Mutational analysis of a nanobody designed against HypA

The starting design is a nanobody that sits against a helix of the Chromobacterium hydrogenase maturation factor HypA, using both its complementarity-determining regions (CDRs) and its framework. All structures and binding effects described here come from computation rather than experiment.

Target sequence: MTTARHRRPAIGGAQRRQDEAGRQGEKTVHELTLAENVIAIAEAAARRAGARRVTRVRLALGLLAHVETDTLLYCCRLAARDTLAADAEFQAERRPAQAHCGDCGRQAELAALPARCPGCGGENLDLRGGEEMKVVDIGIS

Starting nanobody sequence: QVQLQESGGGLVQAGGSLRLSCAASGSVSGLNGAGWYRQAPGKQREFVAISAGGRTSYAGSVKGRFTISRDNAKNTVYLQMNSLEPEDTAVYYCNVWDRGPLYWGQGTQVTVSA

Predicted structure:
């Protein structure tokens, strides 16, 4: 009954695209899939620690993650029903994206989109990463 | 602390329409998320529709036929159900979320006859 019994965490978003710029419904279905993966990760961690309950899950979401924060947190509360996380608090924070400016060469950290280079005002930004979703903190008891 | 009142269920012939309402009362600070779910006899409760963060989503089996909406001033969630099929027969539950716990209604029966 170890980690090999849980479904592997699925990477949401781009890998599931068959798509088209994603329809509105598909993005919310995406958040349900992500939430199920969050619950699976939290339960696996709790079971490895010998805990009976997950009390808190905190998420970090990249600026470019294709997820709406409140939709994801709602879906986590939904997916947690009848699991070790049924009564857990769920929280999320958005994290800035890293960029390289093609106009001036500066590395920059971007907190929001749309964005311009903070050093030169240029629009030629090469964004790196920023699509991640991580479970960064799990409380157990 | 939060009570949900579902209404609008009943018996309808295939091809017909129903509109479900779910009114939240009590200590609700707002509707940050809401959804409709259904449970047919002998099955697990399944997702029907979600409205959260300004977005809506639907299960594939109801997409194009059902529409969720929220009236946040009235703390009420609606599900418009068109082109109903016998396979839509179930108890329909609403829930609401105000960034704390998820609150569930007690359900309303929808029965679609052939």
């Amino acid at each position: 009954m170890t980690t090999a019994r849980h479904r592997r965490p699925a990477i949401g978003g781009a890998q599931r695209r068959q798509d088209e710029a994603g329809r509105q419904g598909e993005k919310t279905v995406h958040e349900l899939t992500l939430a199920e993966n969050v619950i699976a990760i939290a339960e696996a961690a709790a079971r490895r620690a010998g805990a009976r309950r997950v009390t808190r899950v905190r998420l970090a979401l990249g600026l470019l993650a294709h997820v709406e924060t409140d939709t994801l947190l709602y879906c986590c509360r939904l997916a947690a029903r009848d699991t070790l996380a049924a009564d857990a608090e769920f929280q999320a924070e958005r994290r800035p994206a890293q960029a390289h400016c093609g106009d001036c060469g500066r590395q920059a950290e971007l907190a929001a989109l749309p964005a311009r280079c903070p050093g030169c005002g240029g629009e030629n930004l090469d964004l790196r990463g920023g699509e991640e979703m991580k479970v960064v903190d799990i409380g157990i008891s | 602390q939060v009570q949900l009142q579902e209404s609008g269920g009943g018996l309808v012939q295939a091809g017909g329409s129903l509109r479900l309402s779910c009114a939240a009362s009590g200590s609700v600070s707002g509707l940050n998320g809401a959804g409709w779910y259904r449970q047919a006899p002998g099955k697990q409760r399944e997702f029907v529709a979600i409205s959260a963060g300004g977005r809506t989503s639907y299960a594939g089996s109801v997409k194009g036929r059902f529409t969720i909406s929220r009236d946040n001033a009235k703390n009420t969630v609606y599900l418009q159900m068109n082109s109903l099929e016998p396979e839509d027969t179930a108890v329909y539950y609403c829930n609401v979320w105000d960034r704390g716990p998820l609150y569930w209604g007690q359900g309303t029966q929808v029965t679609v006859s052939a």

Residues are numbered sequentially along each chain, not by an antibody scheme. Tyr74, on the target helix, is surrounded by binder residues Gly35, Tyr37, Ile50, Ala52, Asn95, Trp97 and Leu102. The binder's Arg99 forms a salt bridge with target Asp70, and its Trp104 lies against target Leu78 and Arg81. CDR2 also reaches a target loop at Thr28. Each mutant is made from, and compared with, the best design so far, called the template.

1. The first mutant combines p.Gly30Ser in CDR1, p.Gly53Asp in CDR2 and p.Trp97Glu in CDR3. Gly30 has no steady target contact, Gly53 grazes target Glu68, Asp70 and Thr71, and Trp97 rests on target Asp70, Leu73 and Tyr74. Predicted binding is much weaker, and the starting design remains the template. No reliable pose emerges. Losing the large aromatic side chain is a plausible cause, but this mutant cannot separate the three mutations.

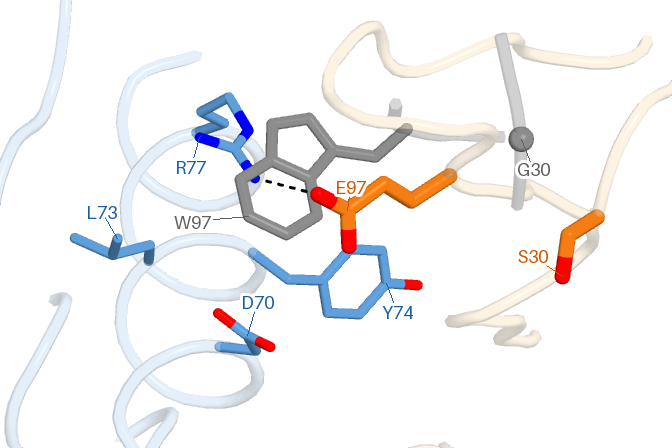
Close-up of p.Trp97Glu and p.Gly30Ser, with old side chains in gray, new ones in orange, and target Asp70, Leu73, Tyr74 and Arg77 in blue. The close-ups each come from a single predicted structure, whose polar contacts are dashed; the text goes by what most predictions agree on, which may be fewer bonds.

2. Next, p.Trp97Glu is made alone, replacing the indole ring that covers target Asp70, Leu73 and Tyr74. It is predicted to be severely damaging and is not kept. The nanobody cannot be placed with confidence. In this background, glutamate probably sacrifices packing while bringing a negative charge near target Asp70.

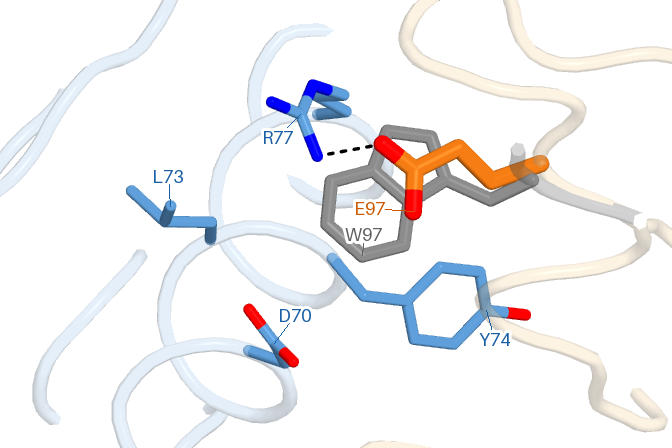
The p.Trp97Glu mutation with target Asp70, Leu73, Tyr74 and Arg77.

3. This mutant joins p.Gly53Ile and p.Ser57Thr in CDR2 with p.Pro101Tyr in CDR3. Gly53 skims target Glu68, Asp70 and Thr71, Ser57 lies against target Thr28, and Pro101 just reaches target Arg77. Predicted binding is far weaker, so the template stands. No dependable pose is found. All three replacements add bulk and may crowd the interface, although none can be singled out.

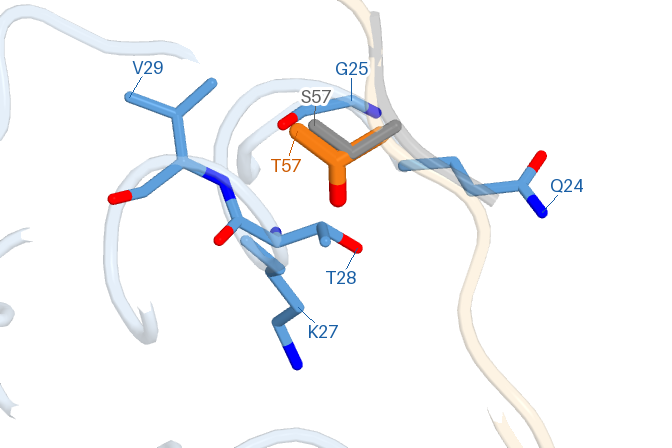
The p.Ser57Thr mutation, overlaid on the template's pose, with target Gln24, Gly25, Lys27, Thr28 and Val29.

4. The single mutation p.Gly30Ser alters a CDR1 residue with no lasting target contact. It is predicted to be tolerated, leaving binding about the same, and is not adopted. Ser30 also stays clear of the target, which probably explains the neutrality. Elsewhere, binder Gly100 gains a backbone hydrogen bond to target Arg77, while binder Phe47 loses its packing against target Leu32.

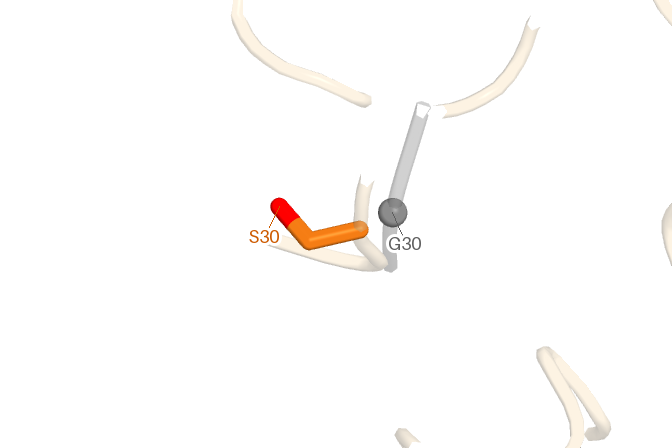
The p.Gly30Ser mutation, with no target residue near enough to be drawn.

5. With p.Gly53Asp, a carboxylate is added where CDR2 only brushes target Glu68, Asp70 and Thr71. Predicted binding is stronger, and this mutant becomes the template. Asp53 packs against Glu68 and hydrogen-bonds to both the side chain and backbone of Thr71. Binder Arg99 gains packing against target Asp70, while binder Ala52 loses its backbone hydrogen bond to Thr71. The new interactions seem to outweigh repulsion from the nearby Glu68 and Asp70, so charge alone would be a poor guide here.

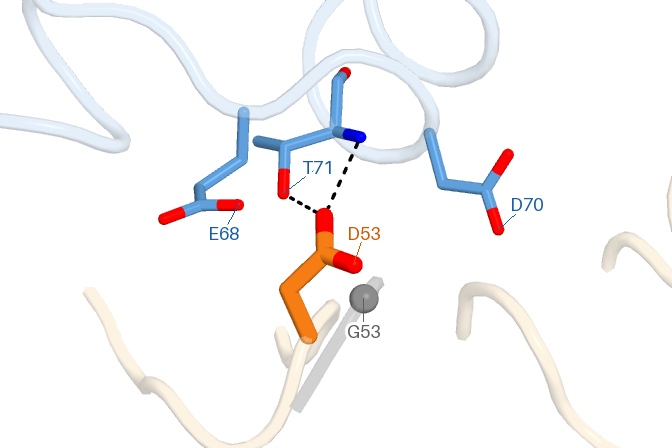
The p.Gly53Asp mutation with target Glu68, Asp70 and Thr71.

6. On the template carrying Asp53, p.Trp97Glu again removes the ring that lies over target Asp70, Leu73 and Tyr74. Predicted binding is much weaker, and tryptophan is retained. The complex has no trustworthy pose, suggesting that the contacts of Asp53 cannot by themselves compensate for this exchange.

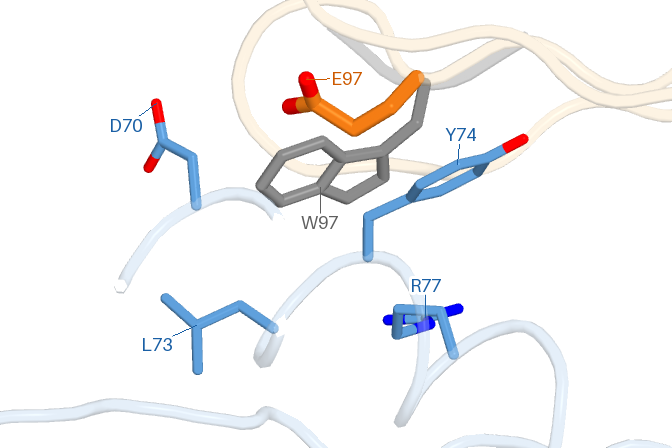
The p.Trp97Glu mutation, overlaid on the template's pose, with target Asp70, Leu73, Tyr74 and Arg77.

7. In CDR3, p.Leu102Asp replaces a leucine nestled against target Tyr74, Arg77 and Leu78. The mutation is predicted to be highly damaging and is discarded. No pose is reliable enough to show new contacts. Aspartate could in principle pair with Arg77, but it probably loses nonpolar packing and is costly to strip of water beside Tyr74 and Leu78.

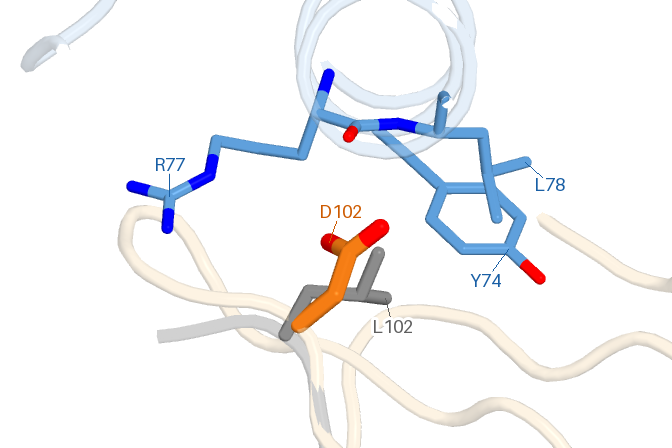
The p.Leu102Asp mutation, overlaid on the template's pose, with target Tyr74, Arg77 and Leu78.

8. The mutation p.Ala52Leu enlarges a CDR2 side chain that touches target Thr71 and Tyr74. The template is kept, because predicted binding is far weaker. The mutant's placement is uncertain. Alanine's methyl group may already fill the space against the helix, leaving no room for leucine.

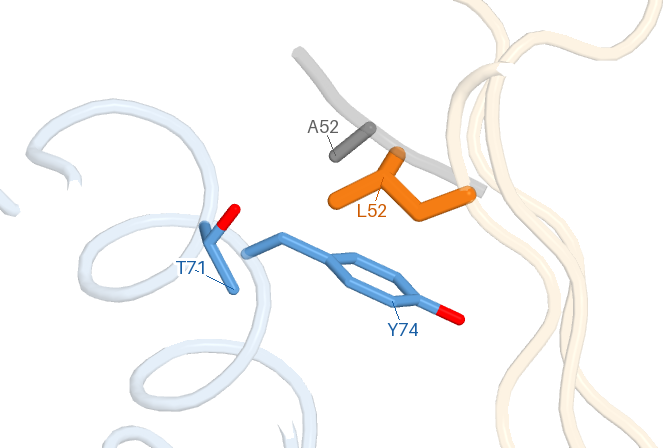
The p.Ala52Leu mutation with target Thr71 and Tyr74.

9. In CDR1, p.Gly33Ile puts a branched side chain on a residue in glancing contact with target Tyr74. This is predicted to be severely damaging and is dropped. No convincing pose results. Isoleucine may obstruct the approach of Tyr74 or disfavor a backbone shape that glycine allows.

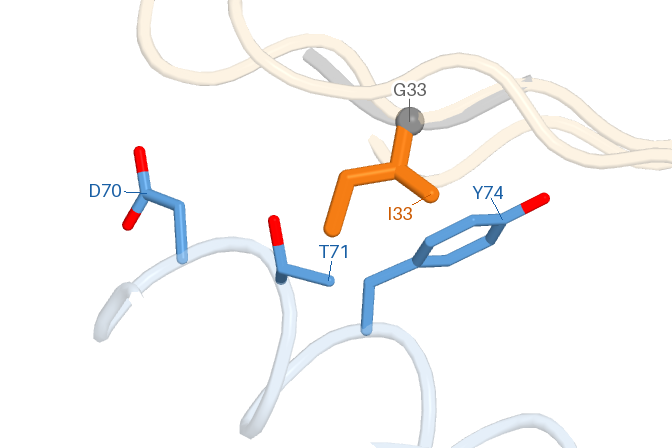
The p.Gly33Ile mutation, overlaid on the template's pose, with target Asp70, Thr71 and Tyr74.

10. Nearby, p.Gly35Tyr adds an aromatic ring to a CDR1 residue whose backbone hydrogen-bonds to target Tyr74. Predicted binding is much weaker, and glycine stays. The nanobody finds no well-defined position. A backbone bond needs no side chain, and the added ring probably competes for the space that Tyr74 occupies.

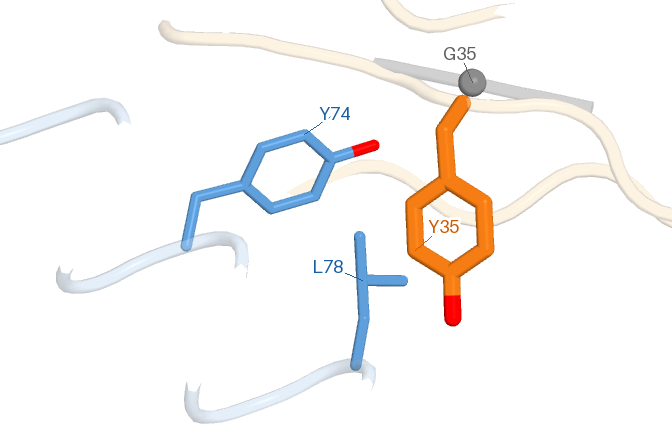
The p.Gly35Tyr mutation, overlaid on the template's pose, with target Tyr74 and Leu78.

11. The mutation p.Trp97Phe substitutes a smaller aromatic ring for the one contacting target Asp70, Leu73 and Tyr74. It is predicted to be strongly damaging, and the template is unchanged. Without a reliable pose the explanation is tentative, but aromatic character alone seems insufficient, perhaps because phenylalanine cannot span the same surface.

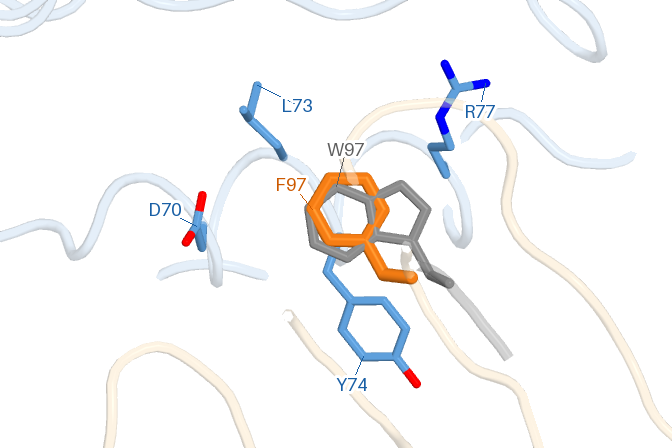
The p.Trp97Phe mutation with target Asp70, Leu73, Tyr74 and Arg77.

12. Here p.Gly33Ser and p.Ala34Val in CDR1 accompany p.Leu102Glu in CDR3. Gly33 grazes target Tyr74, the Ala34 backbone hydrogen-bonds to it, and Leu102 lies against target Tyr74, Arg77 and Leu78. Predicted binding is far weaker, and none of the three is carried forward. No credible pose is obtained. An acid at position 102 is a likely contributor, given mutant 7, but crowding in CDR1 may matter too.

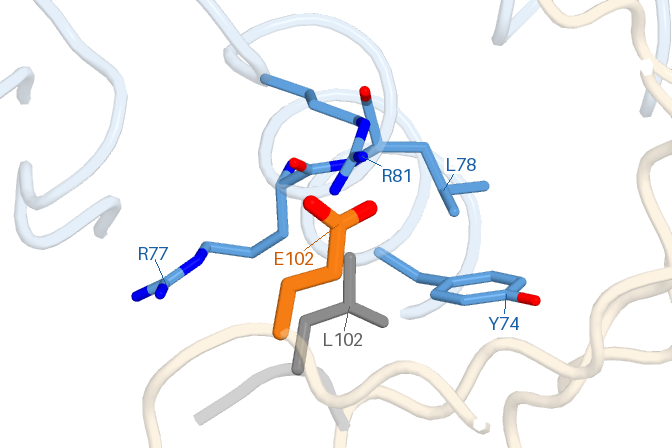
The p.Leu102Glu mutation, overlaid on the template's pose, with target Tyr74, Arg77, Leu78 and Arg81.

13. This mutant combines p.Leu31Ile in CDR1 with p.Trp97Glu and p.Pro101Arg in CDR3. Leu31 has no steady target contact, Trp97 covers target Asp70, Leu73 and Tyr74, and Pro101 brushes target Arg77. The combination is predicted to be advantageous and becomes the template. Glu97 packs against target Tyr74 and Arg77 and forms a salt bridge with the latter, while binder Arg99 loses its packing and salt bridge with target Asp70. Neither Ile31 nor Arg101 holds a target contact, so the contacts do not explain why glutamate now fits. Replacing proline might let CDR3 rearrange, or arginine might offset the added negative charge, but neither companion mutation is tested alone.

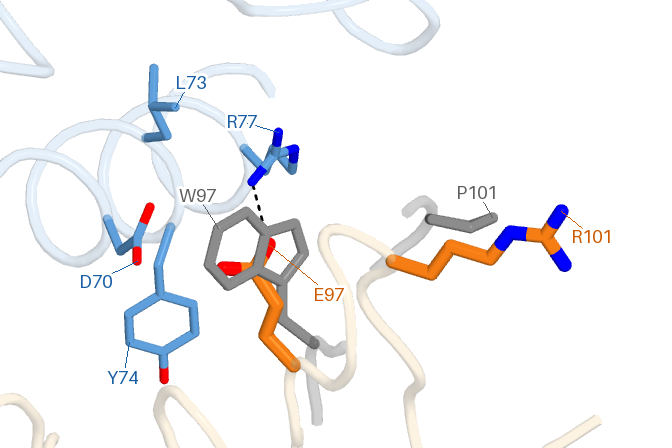
The p.Trp97Glu and p.Pro101Arg mutations with target Asp70, Leu73, Tyr74 and Arg77.

14. In CDR2, p.Tyr58Trp enlarges a residue with no persistent target contact. Predicted binding is much weaker, so tyrosine is retained. The pose shifts, and Trp58 only skims target Glu26 and Val29. Binder Arg55 loses its packing against target Thr28 and its hydrogen bond to that residue's backbone, while binder Ile50 moves from target Leu32 to Tyr74. The larger ring appears to disturb CDR2's hold on the target loop while adding little itself.

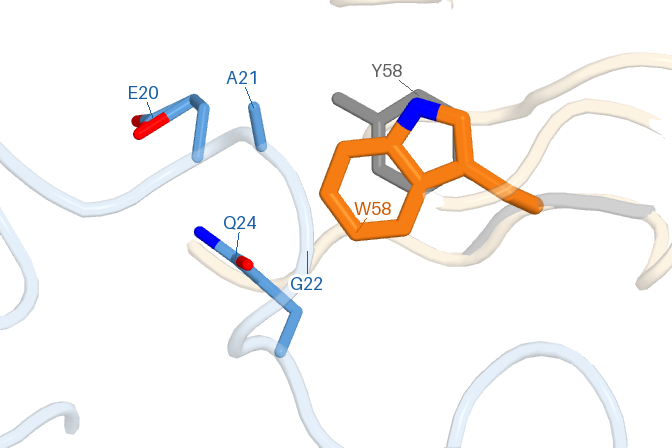
The p.Tyr58Trp mutation, with the template overlaid on the mutant's pose, beside target Glu20, Ala21, Gly22 and Gln24.

15. Three CDR2 mutations are made together: p.Ser51Tyr, p.Asp53Asn and p.Ser57Tyr. Ser51 lightly touches target Tyr74, Asp53 packs against the like-charged target Glu68, and Ser57 hydrogen-bonds to the backbone of target Val29. The set is predicted to be severely damaging and is not kept. No reliable pose emerges. Two tyrosines may overfill sites suited to serine, but their effects cannot be separated from that of Asn53.

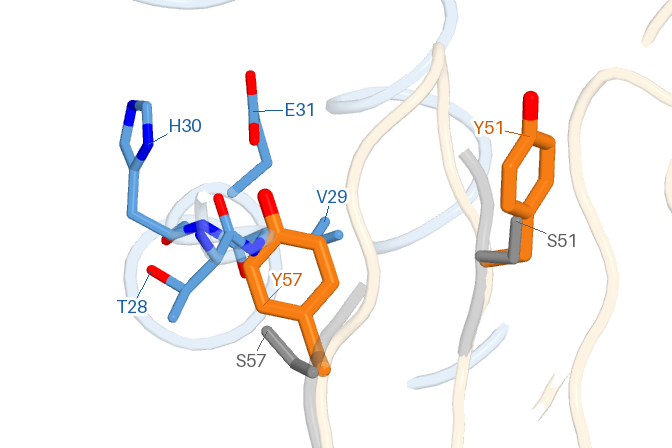
The p.Ser57Tyr and p.Ser51Tyr mutations, overlaid on the template's pose, with target Thr28, Val29, His30 and Glu31.

The best design overall is mutant 13, which carries p.Leu31Ile, p.Gly53Asp, p.Trp97Glu and p.Pro101Arg. Its predicted binding is far stronger than that of the starting design, although its interface is modelled with only moderate confidence.

Final nanobody sequence: QVQLQESGGGLVQAGGSLRLSCAASGSVSGINGAGWYRQAPGKQREFVAISADGRTSYAGSVKGRFTISRDNAKNTVYLQMNSLEPEDTAVYYCNVEDRGRLYWGQGTQVTVSA

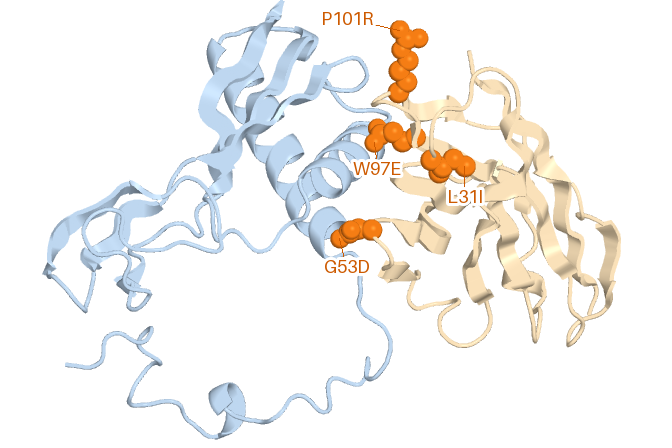
The whole final complex, with the target in pale blue, the binder in pale orange and the side chains that differ from the start as orange spheres.

The predictions favor a binder that fits closely around target Tyr74 and Leu78. Tyr74 is held by hydrogen bonds from binder Asn95 and the backbone of Ala34 and Gly35, while binder Tyr37, Leu102 and Trp104 supply hydrophobic cover for Leu78. Binder Arg55, Thr56 and Ser57 form a second attachment along the target loop from Lys27 to Val29. At binder position 53, aspartate is favored over glycine despite its acidic neighbors, although its hydrogen bonds to target Thr71 do not persist in the final model. Position 97 depends on context: tryptophan suits the original loop, and glutamate paired with target Arg77 is favored only in the mutant that also carries Ile31 and Arg101. The predictions argue against bulk in place of binder Gly33, Gly35 or Ala52, an acid in place of Leu102, phenylalanine at position 97 and tryptophan at position 58.